Scientist: This site, on a bacterial DUF2019 domain-containing protein, is mostly helical and mixes aromatic and methionine side chains with amides and charges. How does a nanobody cover the greasy parts while satisfying the polar ones?

The target is: MTIDEIKIAYRMHATAHGKATMTGDYKAANRSHDELVALVPVMRSFGEAGTAALRELTEDADEAVVCWSATHLLASDEGKALGALEPLARKPGPIGFNAKMVIQQWKKGELPLP

The starting nanobody is: QVQLVESGGGLVQPGGSLRLSCVDSRSIFDKSRVNWYRQAPGKERELVAALSTKEDTYYADSVKGRFTISRDNAKNTVYLQMRDLKPEDTAVYYCNLGIVNDFKPGPWGQGTQVTVSS

Backbone model:
């Protein structure tokens, strides 16, 4: 896969995950979760180009894409990741609630990452 | 495989109250986010409340101030206290656990019917 194909797939699965959790479609959410997690080592194999792709995804219009990409960016660029998560965590809604929980788990060293 | 069991539903008049329960005996219960969803006839399922492991709560705007979510980790039980019930609260209510903040949500039980009618 190219970096551009990876970004397209990442956005698609993150968007699908956000939609699935809104309606509690746990099977669809878990499929999207597994696809997103599988993309992380692929992006990591591109080195800095993969990290830059995650940074770009943290600026997406879709809050689910921001939440997922910032979560996966935490280990590589904590400053950029938290810069995306903290404003999101202050918003009302389920994605903002998720972002708040990610920040809490990260700060306690309890956040499982790929 | 353990199964989530929702209970406490029933028929109630507008303005009434009900307390729903959700029991899950899995060992991860006290380390999981808990969600309550509802599905009204002909509508998609919607998230109505969530409770983190750290006492943070989420409520849908349609239920804020009327619903209260809580948990008792010793009993592996989550409660949804519903007050000032309205006809639009009529739905089947489901709970599930959210592992890793709901990134990997678990299945739900069969649900419990709440009917608000005169």
């Amino acid at each position: 896969m190219t970096i551009d194909e990876i970004k397209i797939a990442y956005r698609m699965h993150a968007t699908a995950h956000g939609k699935a959790t809104m309606t509690g479609d746990y099977k669809a959410a878990n499929r999207s979760h597994d696809e997103l997690v599988a993309l992380v080592p692929v992006m990591r194999s591109f080195g800095e180009a993969g990290t830059a792709a995650l940074r770009e995804l943290t600026e997406d219009a879709d809050e689910a894409v921001v939440c997922w990409s910032a979560t996966h960016l935490l280990a590589s660029d904590e400053g950029k990741a938290l810069g995306a998560l903290e404003p999101l965590a202050r918003k009302p809604g389920p994605i903002g609630f998720n972002a708040k929980m990610v920040i809490q788990q990260w700060k306690k060293g309890e956040l499982p990452l790929p | 495989q353990v199964q989530l069991v929702e209970s406490g539903g029933g028929l109630v008049q507008p303005g009434g109250s009900l307390r729903l329960s959700c029991v899950d005996s899995r060992s991860i219960f006290d380390k999981s986010r808990v969600n309550w969803y509802r599905q009204a006839p002909g509508k998609e399922r919607e998230l109505v409340a969530a409770l983190s492991t750290k006492e943070d709560t989420y409520y849908a705007d349609s239920v804020k101030g009327r619903f209260t979510i809580s948990r008792d980790n010793a009993k592996n039980t989550v409660y949804l206290q519903m007050r000032d019930l309205k006809p639009e609260d009529t739905a089947v209510y489901y709970c599930n656990l959210g592992i890793v903040n709901d990134f990997k949500p678990g299945p739900w039980g069969q649900g419990t019917q709440v009917t608000v009618s005169s």

Colleague: We can compare mutants, numbering each chain sequentially rather than by an antibody scheme. Every structure and outcome here is computed, not measured.

Scientist: Does Pro105→Tyr in the binder's CDR3 favour or disfavour binding?

Colleague: It is predicted to favour binding, and becomes the baseline. Proline rests against target Tyr26 and Ala29. Tyrosine gives up Tyr26, keeps Ala29 and the backbone hydrogen bond to target Asn30, and both packs against and hydrogen-bonds to target Thr21. That added reach probably helps.

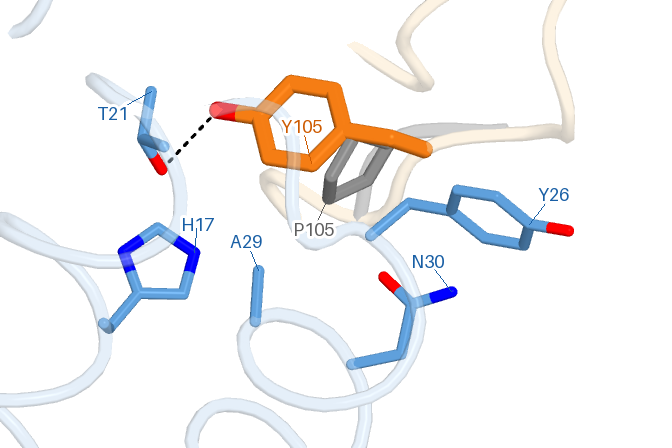
Pro105→Tyr beside target Thr21, Tyr26, Ala29 and Asn30, with the old side chain gray, the new one orange and target residues blue. The close-ups each come from a single predicted structure, whose polar contacts are dashed; the text counts only contacts that most of the models share.

Scientist: Does Ser52→Asn in CDR2 reduce affinity?

Colleague: Yes, predicted affinity falls. Serine touches target Phe97 and Met101, while asparagine keeps only Phe97, and binder Leu47 loses target Met22. In these surroundings, the larger amide may fit less snugly.

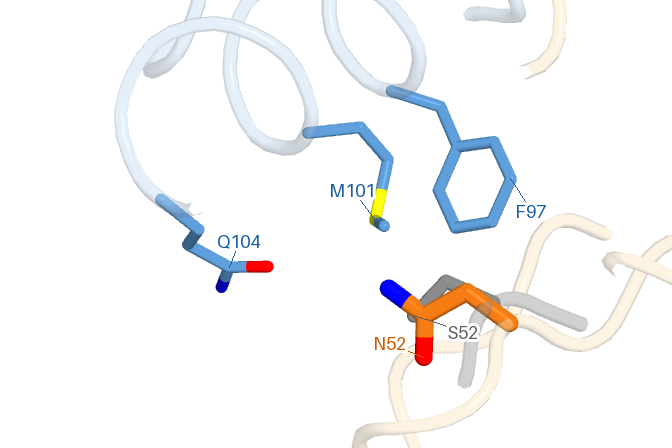
Ser52→Asn with target Phe97, Met101 and Gln104.

Scientist: How would Phe103→Gly in CDR3 change engagement?

Colleague: It greatly weakens modelled engagement. The ring nestles among target His17, Trp68, Asn98, Met101 and Val102, with a backbone hydrogen bond to His17. Glycine loses that bond and only grazes the surface, presumably leaving a largely hydrophobic pocket empty.

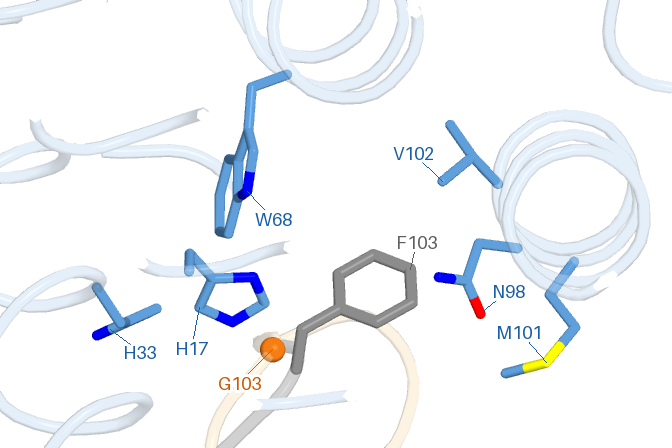
Phe103→Gly with target His17, Trp68, Asn98, Met101 and Val102.

Scientist: What's Asn101→Arg, also in CDR3, likely to do to binding?

Colleague: Diminish it, the predictions say. Asparagine lies against target Pro112, which arginine hardly reaches. Binder Phe103 also trades target His17 and Trp68 for Leu111 and Pro112, suggesting that the long side chain unseats the nearby ring.

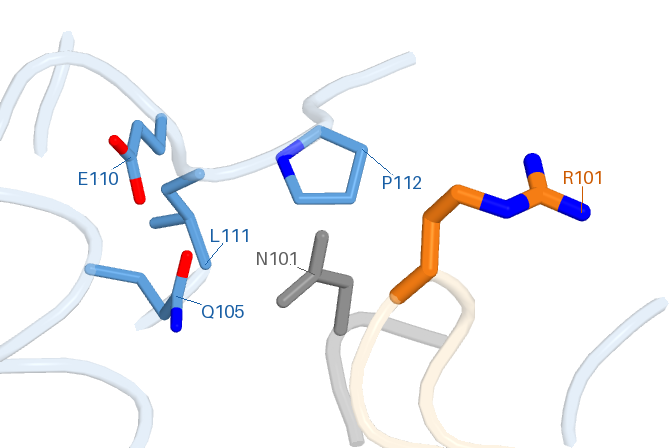
Asn101→Arg with target Gln105, Glu110, Leu111 and Pro112.

Scientist: If we make Leu51→Tyr in CDR2, do we lose affinity?

Colleague: Yes, computed affinity drops. Either residue only brushes target Phe97, so the effect looks indirect. Binder Arg33 loses target Met101 and binder Lys54 loses target Gln104, despite new contacts elsewhere. The bulky ring may nudge the loops.

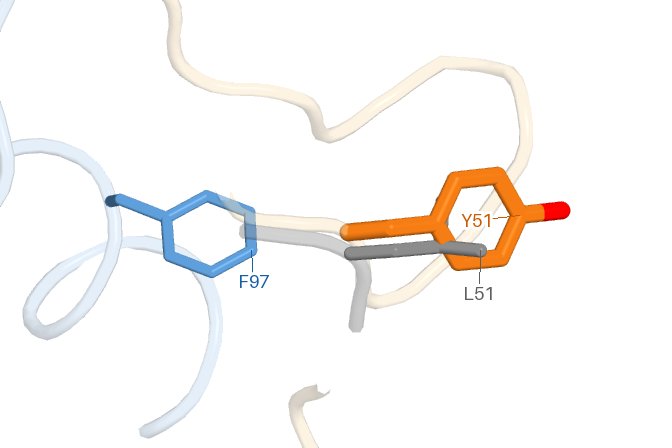
Leu51→Tyr with target Phe97.

Scientist: Is Asp56→Asn in CDR2 favourable or unfavourable?

Colleague: Neither, as predicted binding is about the same. Both residues pack against target Phe97 and hydrogen-bond to target Gln104, so the charge seems dispensable. Binder Lys54 gains a salt bridge to target Glu110, but the baseline stands.

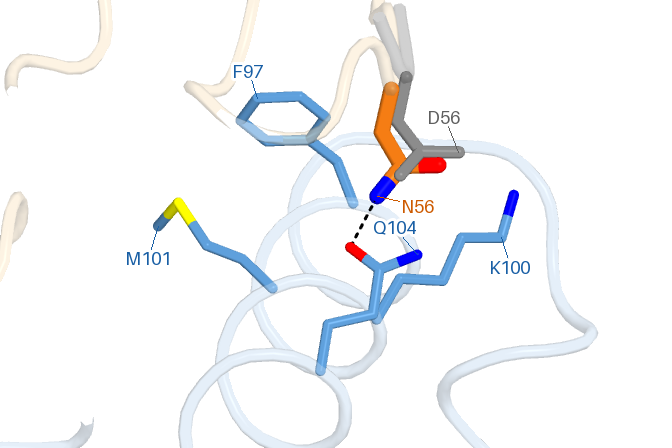
Asp56→Asn with target Phe97, Lys100 and Gln104.

Scientist: Does Leu51→Lys lower affinity?

Colleague: No, expected affinity stays about level, and we keep leucine. Lysine also just skims target Phe97, though binder Lys54 slips off target Gln104. A flexible chain may be easier to accommodate here than a ring.

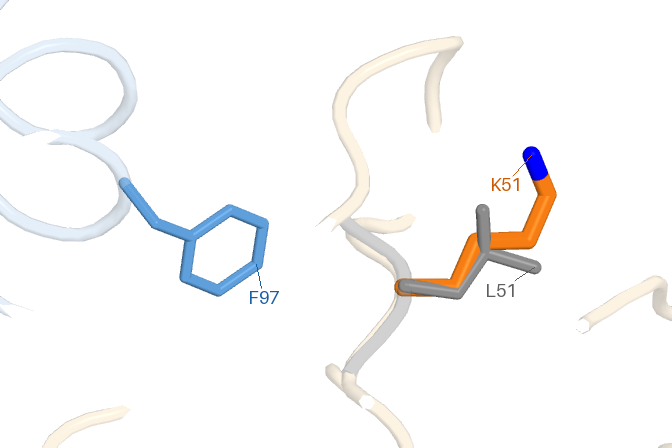
Leu51→Lys with target Phe97.

Scientist: How would Phe29→Val + Arg33→Thr + Lys54→Phe, across CDR1 and CDR2, alter engagement?

Colleague: The mutant is predicted to engage more weakly. Binder position 29 has no stable contact either way. Threonine keeps target Phe97 but loses arginine's contact with target Met101 and hydrogen bond to target Asn98. Phe54 removes a positive charge near target Lys108 and adds target Met101 and Gln105, while binder Tyr105 loses its bond to target Thr21. No single replacement can be blamed.

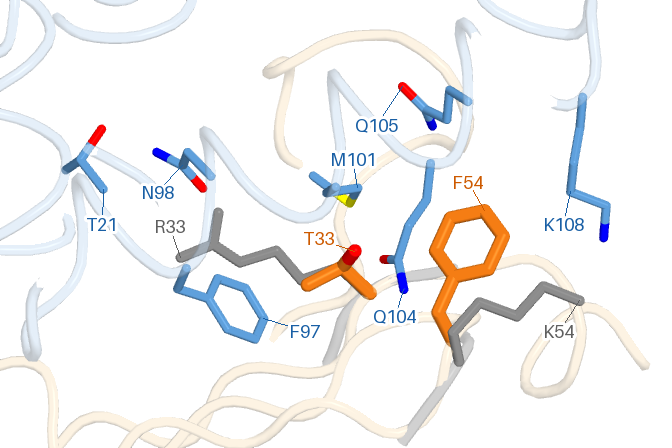
Arg33→Thr and Lys54→Phe with target Phe97, Asn98, Met101, Gln105 and Lys108.

Scientist: What should Arg33→Ile + Lys54→Phe + Lys104→Arg do?

Colleague: Diminish predicted binding. In CDR3, arginine preserves lysine's salt bridge to target Asp34, and Phe54 again spreads along the target helix. But isoleucine loses target Asn98 and Met101, and the bond to target Thr21 goes again. Both mutants lacking Arg33 suffer, hinting that its long polar side chain matters, though neither isolates it.

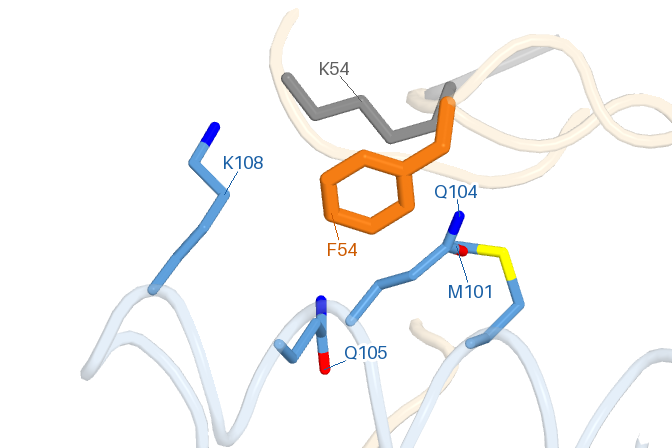
Lys54→Phe with target Met101, Gln104, Gln105 and Lys108.

Scientist: Do we lose affinity with Leu51→Met + Asn96→Tyr + Phe103→Ile?

Colleague: Yes, predicted affinity falls sharply, and there is no reliable docked structure to inspect. In the baseline, binder Leu51 and CDR3's Asn96 are marginal to the interface, while Phe103 fills the pocket by target Trp68. Losing that ring is my main suspect, but the other replacements could contribute.

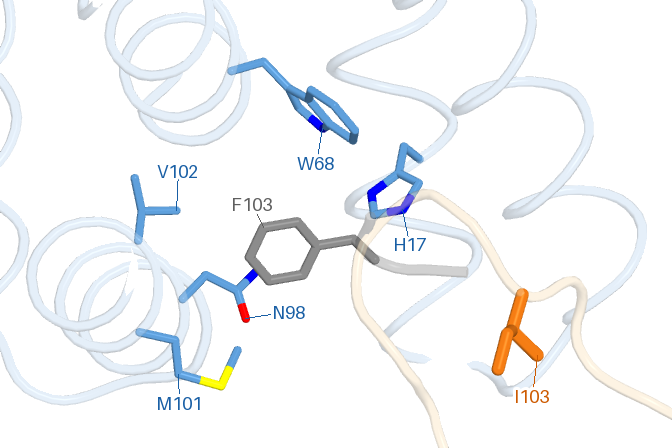
Phe103→Ile overlaid on the baseline pose, with target His17, Trp68, Met101 and Val102.

Scientist: Does Lys104→Asn favour binding or work against it?

Colleague: It strongly disfavours binding in the prediction. Asparagine still touches target His33 and hydrogen-bonds to target Asn30, but the salt bridge to target Asp34 is gone. A short, neutral amide apparently cannot replace that charge pair.

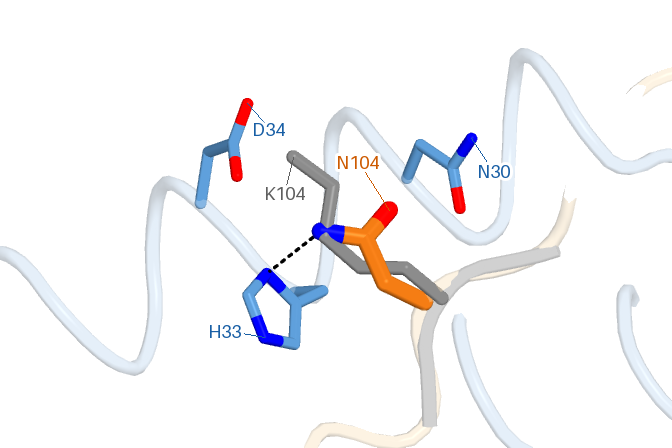
Lys104→Asn with target Asn30, His33 and Asp34.

Scientist: Does Tyr58→Thr in CDR2 cut affinity?

Colleague: Yes, computed affinity drops steeply, and the mutant's position on the target is uncertain. Tyrosine covers target Gly93, Pro94 and Phe97. Glycine and proline offer surfaces that suit a flat ring, and threonine is probably too small to span them.

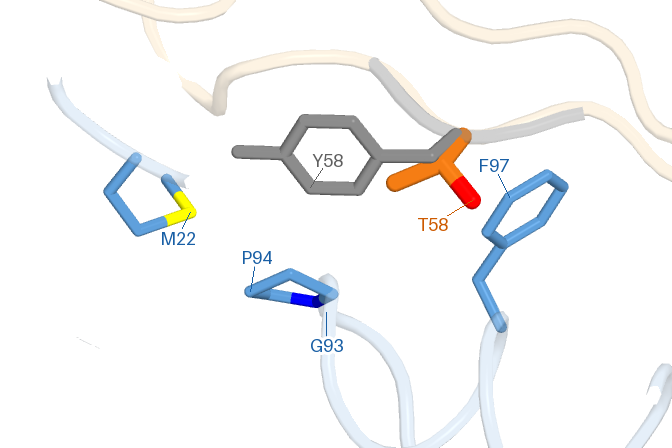
Tyr58→Thr overlaid on the baseline pose, with target Gly93, Pro94 and Phe97.

Scientist: How would Ser52→Asn + Lys54→Phe + Asp56→Asn affect engagement?

Colleague: It strengthens modelled engagement, giving a new baseline. Lys54 sits by target Gln104 and the like-charged Lys108; phenylalanine packs against both, plus target Met101 and Gln105. Asn56 keeps its bond to Gln104 and adds target Lys100, while binder positions 52 and 33 lose Met101. Alone, Asn52 hurts and Asn56 is neutral, which points to Phe54, but it is never tested singly and the three may cooperate.

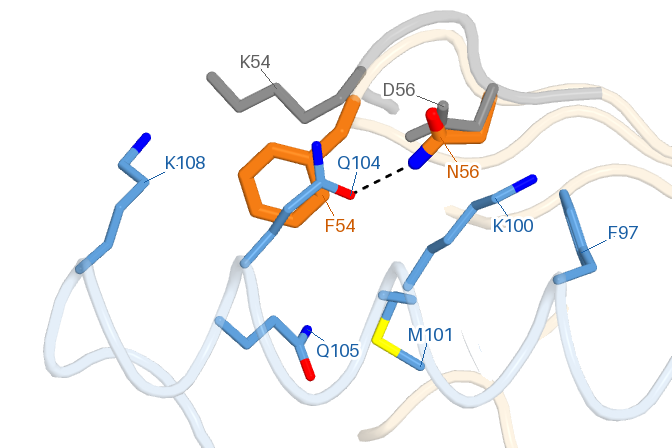
Lys54→Phe and Asp56→Asn with target Lys100, Met101, Gln104, Gln105 and Lys108.

Scientist: What's Phe54→Asp + Asn56→Trp + Phe103→Asn likely to do?

Colleague: Greatly diminish predicted binding. Aspartate forms a salt bridge with target Lys108 and a hydrogen bond to target Gln104, but abandons target Met101 and Gln105. Tryptophan loses asparagine's bond to Gln104, and Asn103 leaves the pocket, merely grazing target His33. The new polar contacts apparently cannot offset these losses.

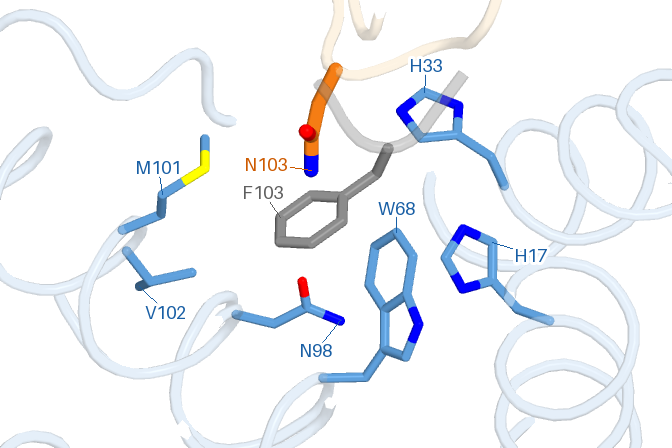
Phe103→Asn with target His17, His33, Trp68 and Val102.

Scientist: If we make Leu51→Pro, does affinity suffer?

Colleague: Yes, predicted affinity falls a long way. Proline has as little contact with target Phe97 as leucine, but the binder shifts: its Ala50 loses Phe97, and its Phe54 loses target Met101 and Gln104. Proline restricts the backbone and lacks an amide hydrogen, so it may distort CDR2.

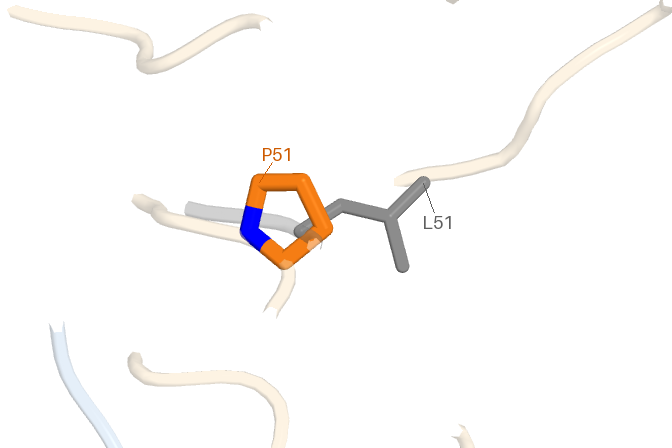
Leu51→Pro, with the earlier binder overlaid on the new pose.

Scientist: Does Phe54→Tyr + Lys104→Arg + Tyr105→Ala favour or disfavour binding?

Colleague: It is computed to disfavour binding strongly. Tyr54 keeps the ring's contacts and adds a hydrogen bond to target Glu110, and Arg104 retains the bridge to target Asp34. Alanine keeps the backbone bond to target Asn30 but loses target Thr21 and Ala29. That is the clearest loss, although Arg104 appears only in weaker mutants and cannot be cleared.

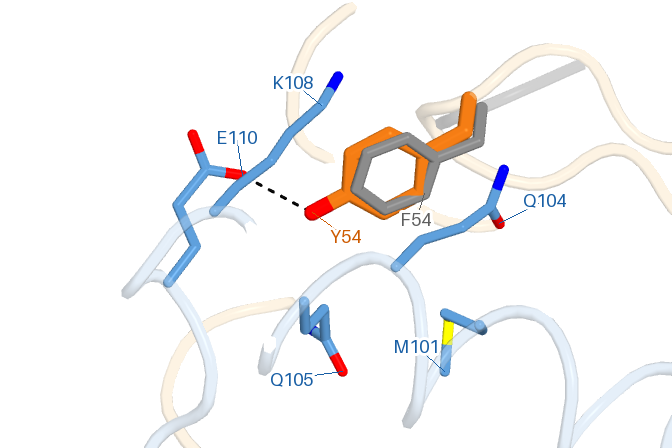
Phe54→Tyr with target Met101, Gln104, Lys108 and Glu110.

Scientist: Which design comes out best overall?

Colleague: The one carrying Ser52→Asn + Lys54→Phe + Asp56→Asn + Pro105→Tyr. It is predicted to bind far better than the start, with a confidently modelled interface.

Its sequence is: QVQLVESGGGLVQPGGSLRLSCVDSRSIFDKSRVNWYRQAPGKERELVAALNTFENTYYADSVKGRFTISRDNAKNTVYLQMRDLKPEDTAVYYCNLGIVNDFKYGPWGQGTQVTVSS

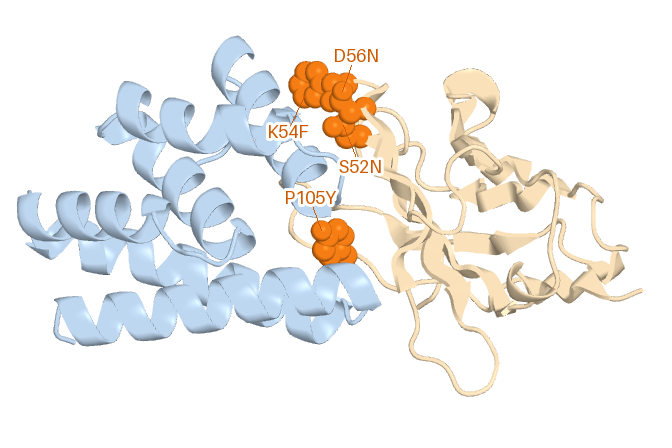
The final complex, with the target pale blue, the binder pale orange and side chains that differ from the start as orange spheres.

Scientist: So what does this target want from a binder?

Colleague: The predictions favour aromatic rings at separate patches: binder Phe103 in the pocket by target Trp68, Tyr58 over target Pro94 and Phe97, Tyr105 reaching target Thr21, and probably Phe54 along the helix from target Met101 to Lys108. They also favour a positive charge at binder position 104 facing target Asp34, a hydrogen-bonding residue at 56 for target Gln104, and, less certainly, binder Arg33 reaching target Asn98. They argue against shrinking those rings, arginine at binder position 101, asparagine at 52 on its own, and tyrosine or proline at 51, where even a residue with little target contact can disturb the interface.